# Design review: a nanobody against a Penicillium ketoreductase domain

The starting design was a 114-residue nanobody that sat across helices and a strand of a ketoreductase (KR) domain-containing protein from Penicillium. All structures and binding effects were computed, and none was tested experimentally.

Target sequence: MVLSKPDDAPVQKLFDLTGKVVAITGGGRGIGLAVATAYAEAGAKIALLYRTTATTPKTTEELACKYQAQARAYQADVTKPEKISMAINTVAEDFG

Starting nanobody: QVQLVESGGGLVQVGGSLRLSCVVSGSISDDYYLGWYRQAPGKRREMVADIFPSGYAQYAGSVKGRFTISRDNAKKTSYLQMNNVKPEDTGVYYCRLIGDYPYWGQGTQVTVSS

Co-folded model of the target and the binder:
Amino acid sequence: MVLSKPDDAPVQKLFDLTGKVVAITGGGRGIGLAVATAYAEAGAKIALLYRTTATTPKTTEELACKYQAQARAYQADVTKPEKISMAINTVAEDFG
Amino acid sequence: QVQLVESGGGLVQVGGSLRLSCVVSGSISDDYYLGWYRQAPGKRREMVADIFPSGYAQYAGSVKGRFTISRDNAKKTSYLQMNNVKPEDTGVYYCRLIGDYPYWGQGTQVTVSS
């Protein structure tokens, strides 16, 4: 029973990440999206890094709206260290 | 390839209102994702608001309830409506595409006076 509802107050108290920023690669689909959703439910601010999944910005907006969370999408070739470093710096600047 | 030009800055009294504009030009699709940032003297640049292509907006806590970001896709223009301004709102305001390489223009100066 990993998929508890977002409005479960006891679970939220145990996993309160309010004020934290989480950067997630591959977060526009599959396991990455499930992870991003869990962090958003816990109150985290979400940065979704993606290489090619063009629907990621729309998915990010849906996540931000559903959980009233700060969420932003960043396209970066995460297989290249310099590109992911640039994306992480931008995330840090944007989430302040 | 893409240019963003900020305008609408100026002098505004504490508690007053000012509307900033950001015109987006160049080779860009209608689904661009845009943020407004500001930099006060001696401080780091900070995001104050951003807006998804659909019009869904997010705000920094320091401006929530006072600032409103909007967009007019037909004019490729974003607006930042600043209401009930405070002295700490003084700074240079910038717009930028979010999720791409950072491009910073000259910005537009907002000065809040008593």

Numbering is sequential along each chain, and residues belong to the binder unless marked as the target's.

CDR2 lay along one helix, with Phe52, Ser54 and Tyr56 gathered around target Glu61. On the strand, target Arg72 formed a salt bridge with Asp50 and lay against Tyr33 and Met47. Tyr37 and Arg96 engaged target Asp94 on another helix.

## The CDR3 edge and CDR1

Pro102Ile replaced a CDR3 proline that only grazed target Thr90. In terms of predicted binding, it was a step backward from the starting design. The mutant could not be placed reliably, so contacts offered no explanation, though proline's rigidity may have supported the loop.

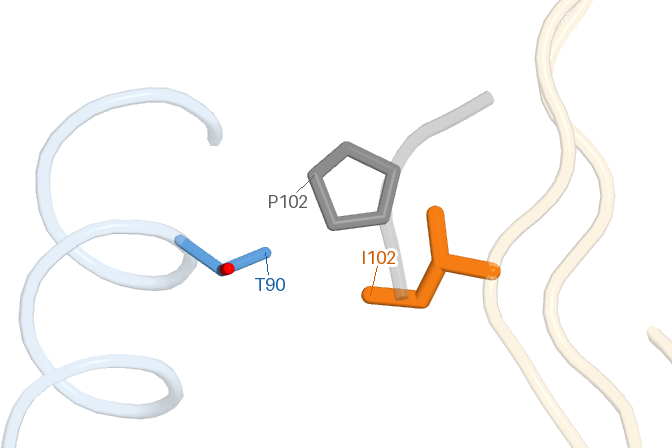
Pro102Ile overlaid on the earlier pose near target Thr90, with the old side chain gray, the new one orange and target residues blue. Throughout, dashed lines are the polar contacts of just the one model drawn; the text follows the consensus of the predictions, so the two can differ.

Tyr101Trp enlarged a CDR3 ring that hydrogen-bonded to target Lys83 and rested on target Met86. This form was predicted to grip the target about as tightly, and was not kept. Tryptophan found no steady contact, suggesting that the tyrosine's interactions had contributed little.

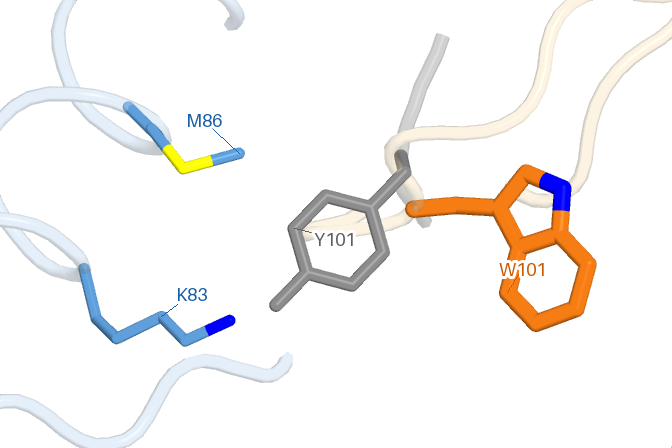
Tyr101Trp beside target Lys83 and Met86.

Tyr33Phe + Tyr101Asp changed that same tyrosine and removed the hydroxyl from the CDR1 ring against target Arg72. The pair made no appreciable difference to modeled binding, so the starting design remained the running best. Phe33 still met target Arg72, Asp101 had no stable partner, and framework Arg45 gained a salt bridge to target Glu93.

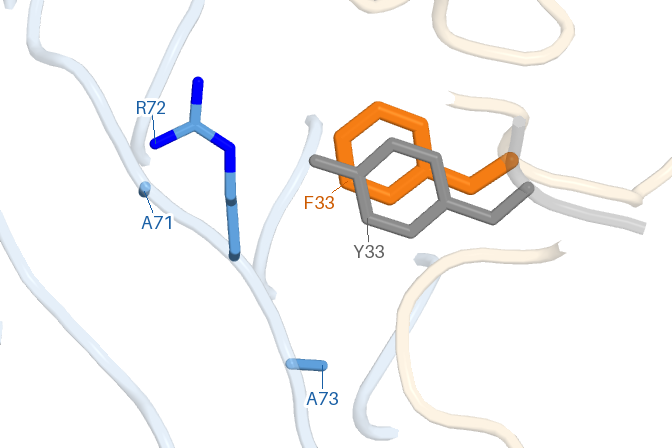
Tyr33Phe with target Ala71, Arg72 and Ala73.

## CDR2 and the Arg72 strand of the target

Phe52Gly removed the CDR2 ring that lay on target Thr60 and Glu61. Afterward, computed affinity was higher, and this mutant became the running best. Gly52 scarcely reached target Glu61, but Tyr33 now settled against target Pro57 and Thr60 and hydrogen-bonded to the backbone of target Glu61. Removing the ring apparently let CDR1 reach the helix, outweighing the loss of the salt bridge between Arg96 and target Asp94.

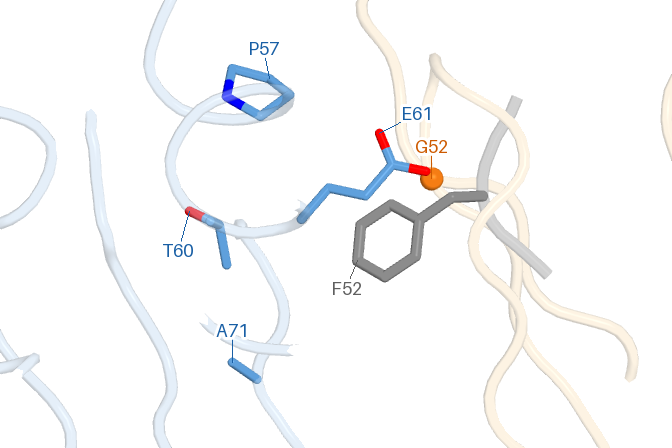
Phe52Gly with target Pro57, Thr60, Glu61 and Ala71.

Gly52Tyr + Arg96Asn altered two residues that brushed target Glu61 and Thr90, respectively. For predicted binding, this was a large step backward from the running best. No dependable pose emerged. A ring at 52 may have displaced Tyr33, but its effect could not be separated from the CDR3 mutation.

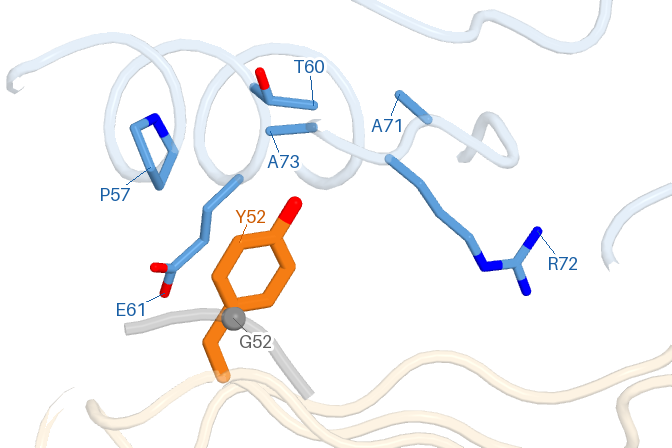
Gly52Tyr near target Pro57, Thr60, Glu61 and Arg72.

Ile98Tyr put an aromatic ring where CDR3 leaned on target Tyr74. This form was expected to hold the target less tightly. Tyr98 reached both target Arg72 and Tyr74, and Tyr33 gained a hydrogen bond to the backbone of target Pro57. However, Tyr33 lost its packing with target Thr60 and Glu61, as did Tyr37 with target Asp94. The bulky ring probably shifted the binder.

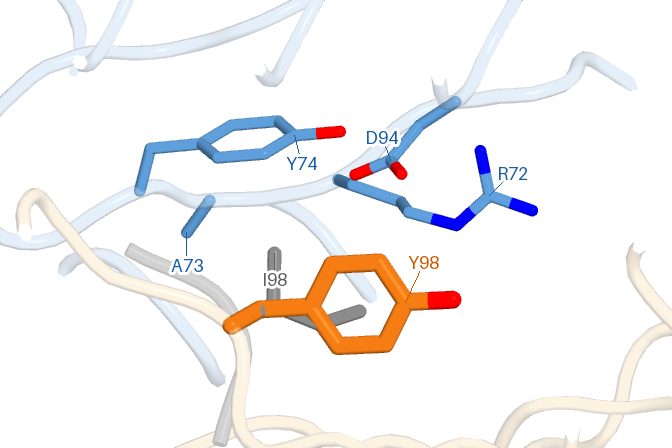
Ile98Tyr with target Arg72, Ala73, Tyr74 and Asp94.

Gln58Tyr replaced the CDR2 amide that hydrogen-bonded to the backbone of target Ala71. It hurt modeled binding. The pose was uncertain, but a rigid ring plausibly could not reproduce the flexible glutamine's bond to the strand.

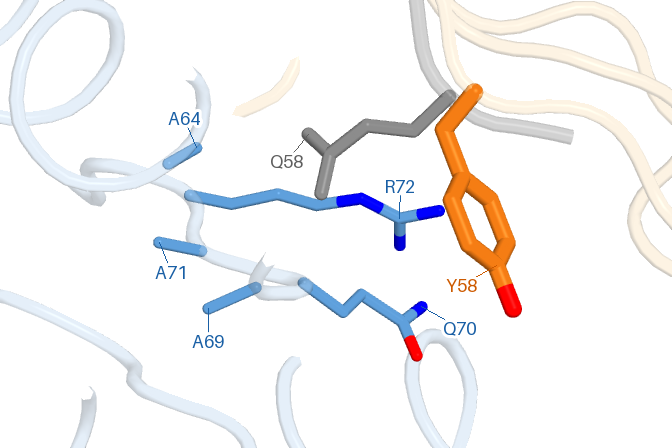
Gln58Tyr near target Ala64, Gln70 and Ala71.

Asp50Gln + Gln58Trp changed that glutamine along with the aspartate paired with target Arg72. Predicted affinity was lower afterward, and this mutant also lacked a trustworthy pose. Losing either the charge pair or the amide's hydrogen bond could have been responsible.

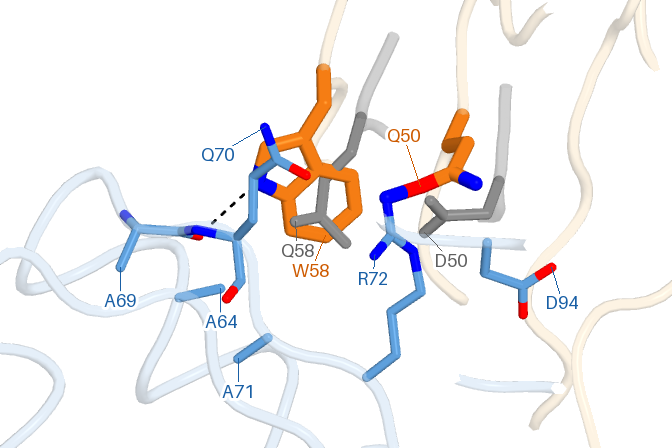
Asp50Gln + Gln58Trp near target Ala71, Arg72 and Asp94.

Gly52Asn added a small polar side chain where glycine skimmed target Glu61. In computed binding, it fell far behind the running best. No reliable placement was found. Size alone seemed an incomplete explanation, since the starting design had accommodated phenylalanine; burying an amide without partners may have added a cost.

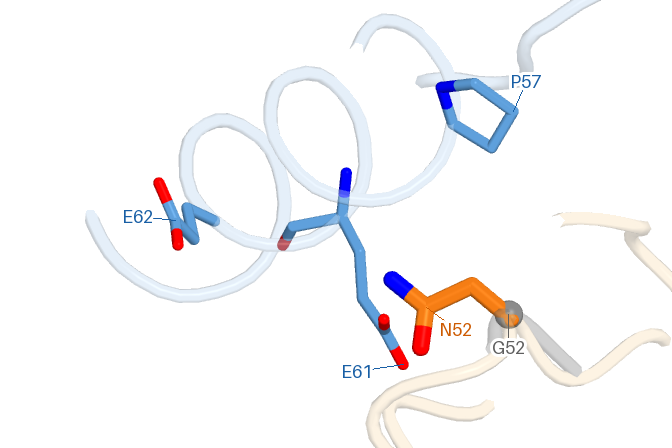
Gly52Asn overlaid on the earlier pose near target Pro57, Glu61 and Glu62.

## Around target Glu61 and Tyr74

Ser54Thr + Ile98Leu changed a CDR2 serine hydrogen-bonded to target Glu61 and the isoleucine against target Tyr74. This form was predicted to grip far more tightly and became the running best, with Gly52 retained. Thr54 preserved the serine's hydrogen bonds and added packing against target Lys58 and Glu61. Leu98 contacted target Arg72 and Tyr74, while its backbone bonded to that of target Gln75. Both modest shape changes probably refined the fit, though neither was tested alone.

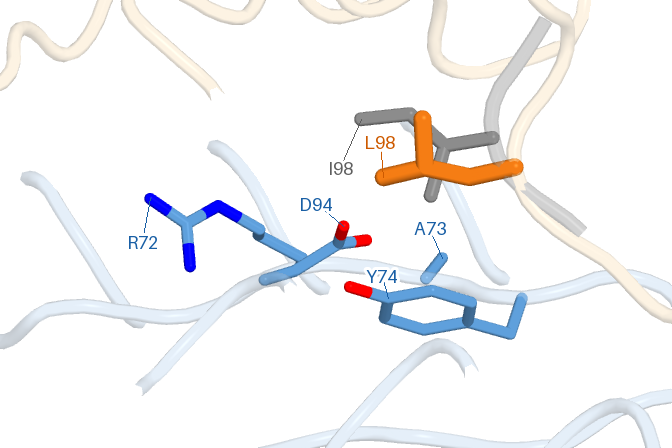
Ile98Leu with target Arg72, Ala73, Tyr74 and Asp94.

Tyr56His shrank the CDR2 ring covering target Glu61, Ala64 and Cys65. It left expected binding essentially unchanged and was not carried forward. Histidine kept the backbone hydrogen bond to target Glu61 and the packing with target Glu61 and Cys65, suggesting that the contact with target Ala64 was dispensable.

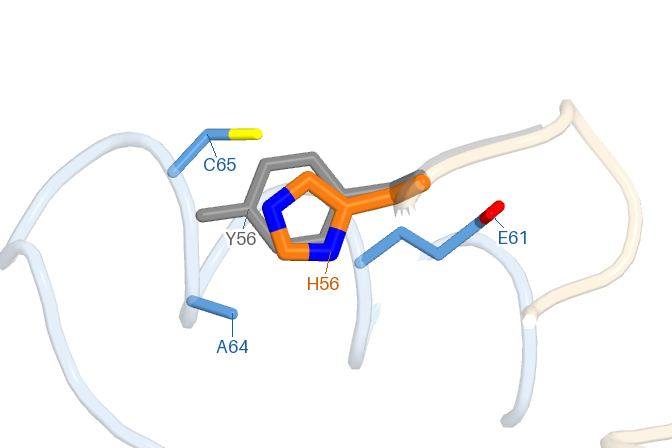
Tyr56His with target Glu61, Ala64 and Cys65.

## CDR3 between strand and helix

Pro102Trp replaced a proline that by now rested against target Met86. In terms of modeled binding, it was a major setback. Tryptophan spread over target Tyr74, Met86, Ala87 and Thr90, and Tyr33 and Tyr56 gained hydrogen bonds to the target backbone. Yet Asp31 lost its contacts with target Tyr50 and Ala54, and Tyr33 left target Thr60. As with isoleucine here, losing proline may have altered the loop, in this case at CDR1's expense.

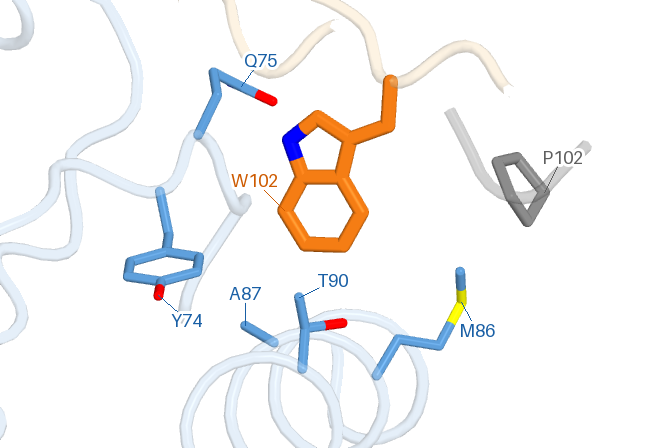
Pro102Trp near target Tyr74, Met86, Ala87 and Thr90, with the old binder overlaid on the new pose.

Gly99His added a side chain where CDR3 passed lightly by target Tyr74, Gln75, Ala87 and Thr90. The resulting binder was predicted to hold on much less tightly. His99 only grazed target Tyr50 and Gln75. Although Asp100 gained a backbone hydrogen bond to target Gln75, the same three CDR1 contacts disappeared. Glycine's small size or backbone freedom likely helped both loops fit at once.

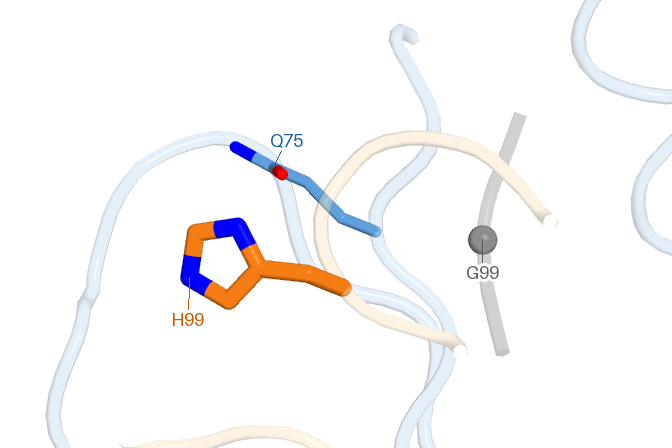
Gly99His beside target Gln75, with the old binder overlaid on the new pose.

Tyr32Phe + Asp100Asn altered a CDR1 tyrosine in faint contact with target Tyr50 and Pro57, and an aspartate that lay against target Ala76 and Lys83 and bonded to the backbones of target Gln75 and Asp77. The pair badly hurt computed binding. Phe32 merely brushed target Pro57, and Asn100 traded the bond to target Asp77 for one to the backbone of target Lys83. Asp31 also left target Ala54, and Pro102 left target Met86. Removing a negative charge beside the lysine may have mattered, as might the missing hydroxyl.

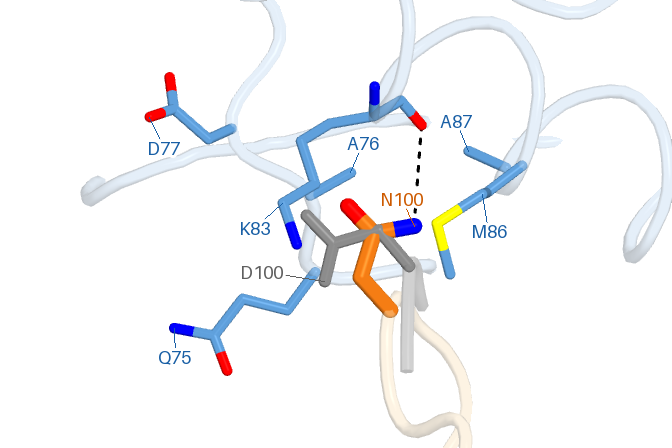
Asp100Asn with target Gln75, Ala76, Asp77 and Lys83.

## CDR1 between helix and strand

Tyr33Gln replaced a ring that now touched target Pro57, Thr60, Glu61, Arg72 and Ala73. After this mutation, predicted affinity was lower. Glutamine packed only against target Arg72 and bonded to the backbone of target Ala73, while Asp31 lost its bond to target Tyr50. A narrow polar chain apparently could not span helix and strand as the ring had.

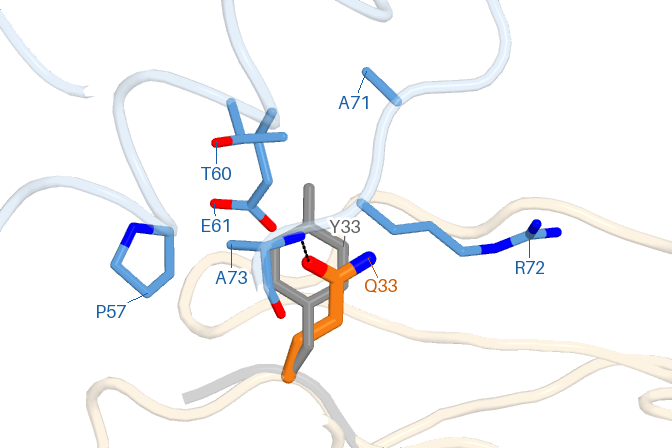
Tyr33Gln with target Pro57, Thr60, Glu61, Arg72 and Ala73.

Tyr33Phe + Tyr101Asp recurred in this background, where Tyr33 hydrogen-bonded to the backbone of target Glu61 and Tyr101 had no steady contact. In terms of predicted binding, it improved on the running best and was kept. Phe33 retained all five packing partners without the hydrogen bond, and Asp101 stayed unengaged, so the contacts did not explain the gain. Since the same pair had earlier been neutral, its value evidently depended on the intervening mutations.

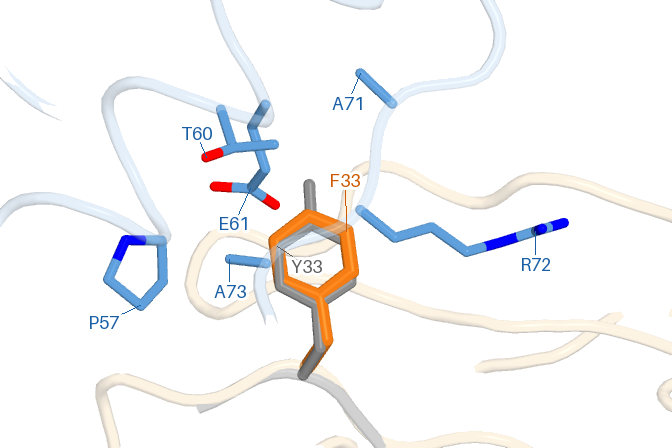
Tyr33Phe with target Pro57, Thr60, Glu61, Arg72 and Ala73.

## The whole interface

The best design carried Tyr33Phe + Phe52Gly + Ser54Thr + Ile98Leu + Tyr101Asp and was predicted to bind far better than the start, with a confidently modeled interface.

Final nanobody: QVQLVESGGGLVQVGGSLRLSCVVSGSISDDYFLGWYRQAPGKRREMVADIGPTGYAQYAGSVKGRFTISRDNAKKTSYLQMNNVKPEDTGVYYCRLLGDDPYWGQGTQVTVSS

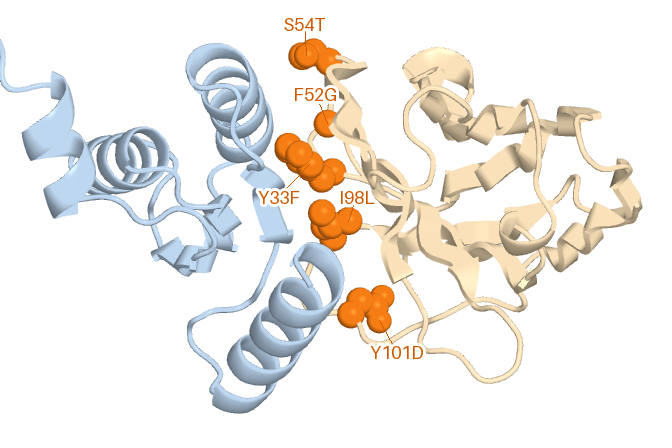
The final complex, with the target pale blue, the binder pale orange and the mutated side chains as orange spheres.

The predictions favored an aromatic ring at 33 spanning the target's helix and strand, with glycine at 52 apparently leaving it room. Around target Glu61, they favored CDR2 backbone hydrogen bonds and a small hydroxyl-bearing residue at 54, and accepted tyrosine or histidine at 56. Thr54 was favored jointly with aliphatic Leu98, which lay against target Arg72 and Tyr74. The preferred designs also kept acidic Asp50 and Asp100 beside target Arg72 and Lys83, respectively, the Gln58 amide at target Ala71, and Tyr37 and Met47 at target Asp94.

Position 101 tolerated change, but the predictions disfavored aromatic rings at 58 and 98 and the replacements tried for Gly99 and Pro102. Added CDR3 bulk repeatedly cost CDR1 contacts, so the models favored side chains that let all three loops sit against the target together.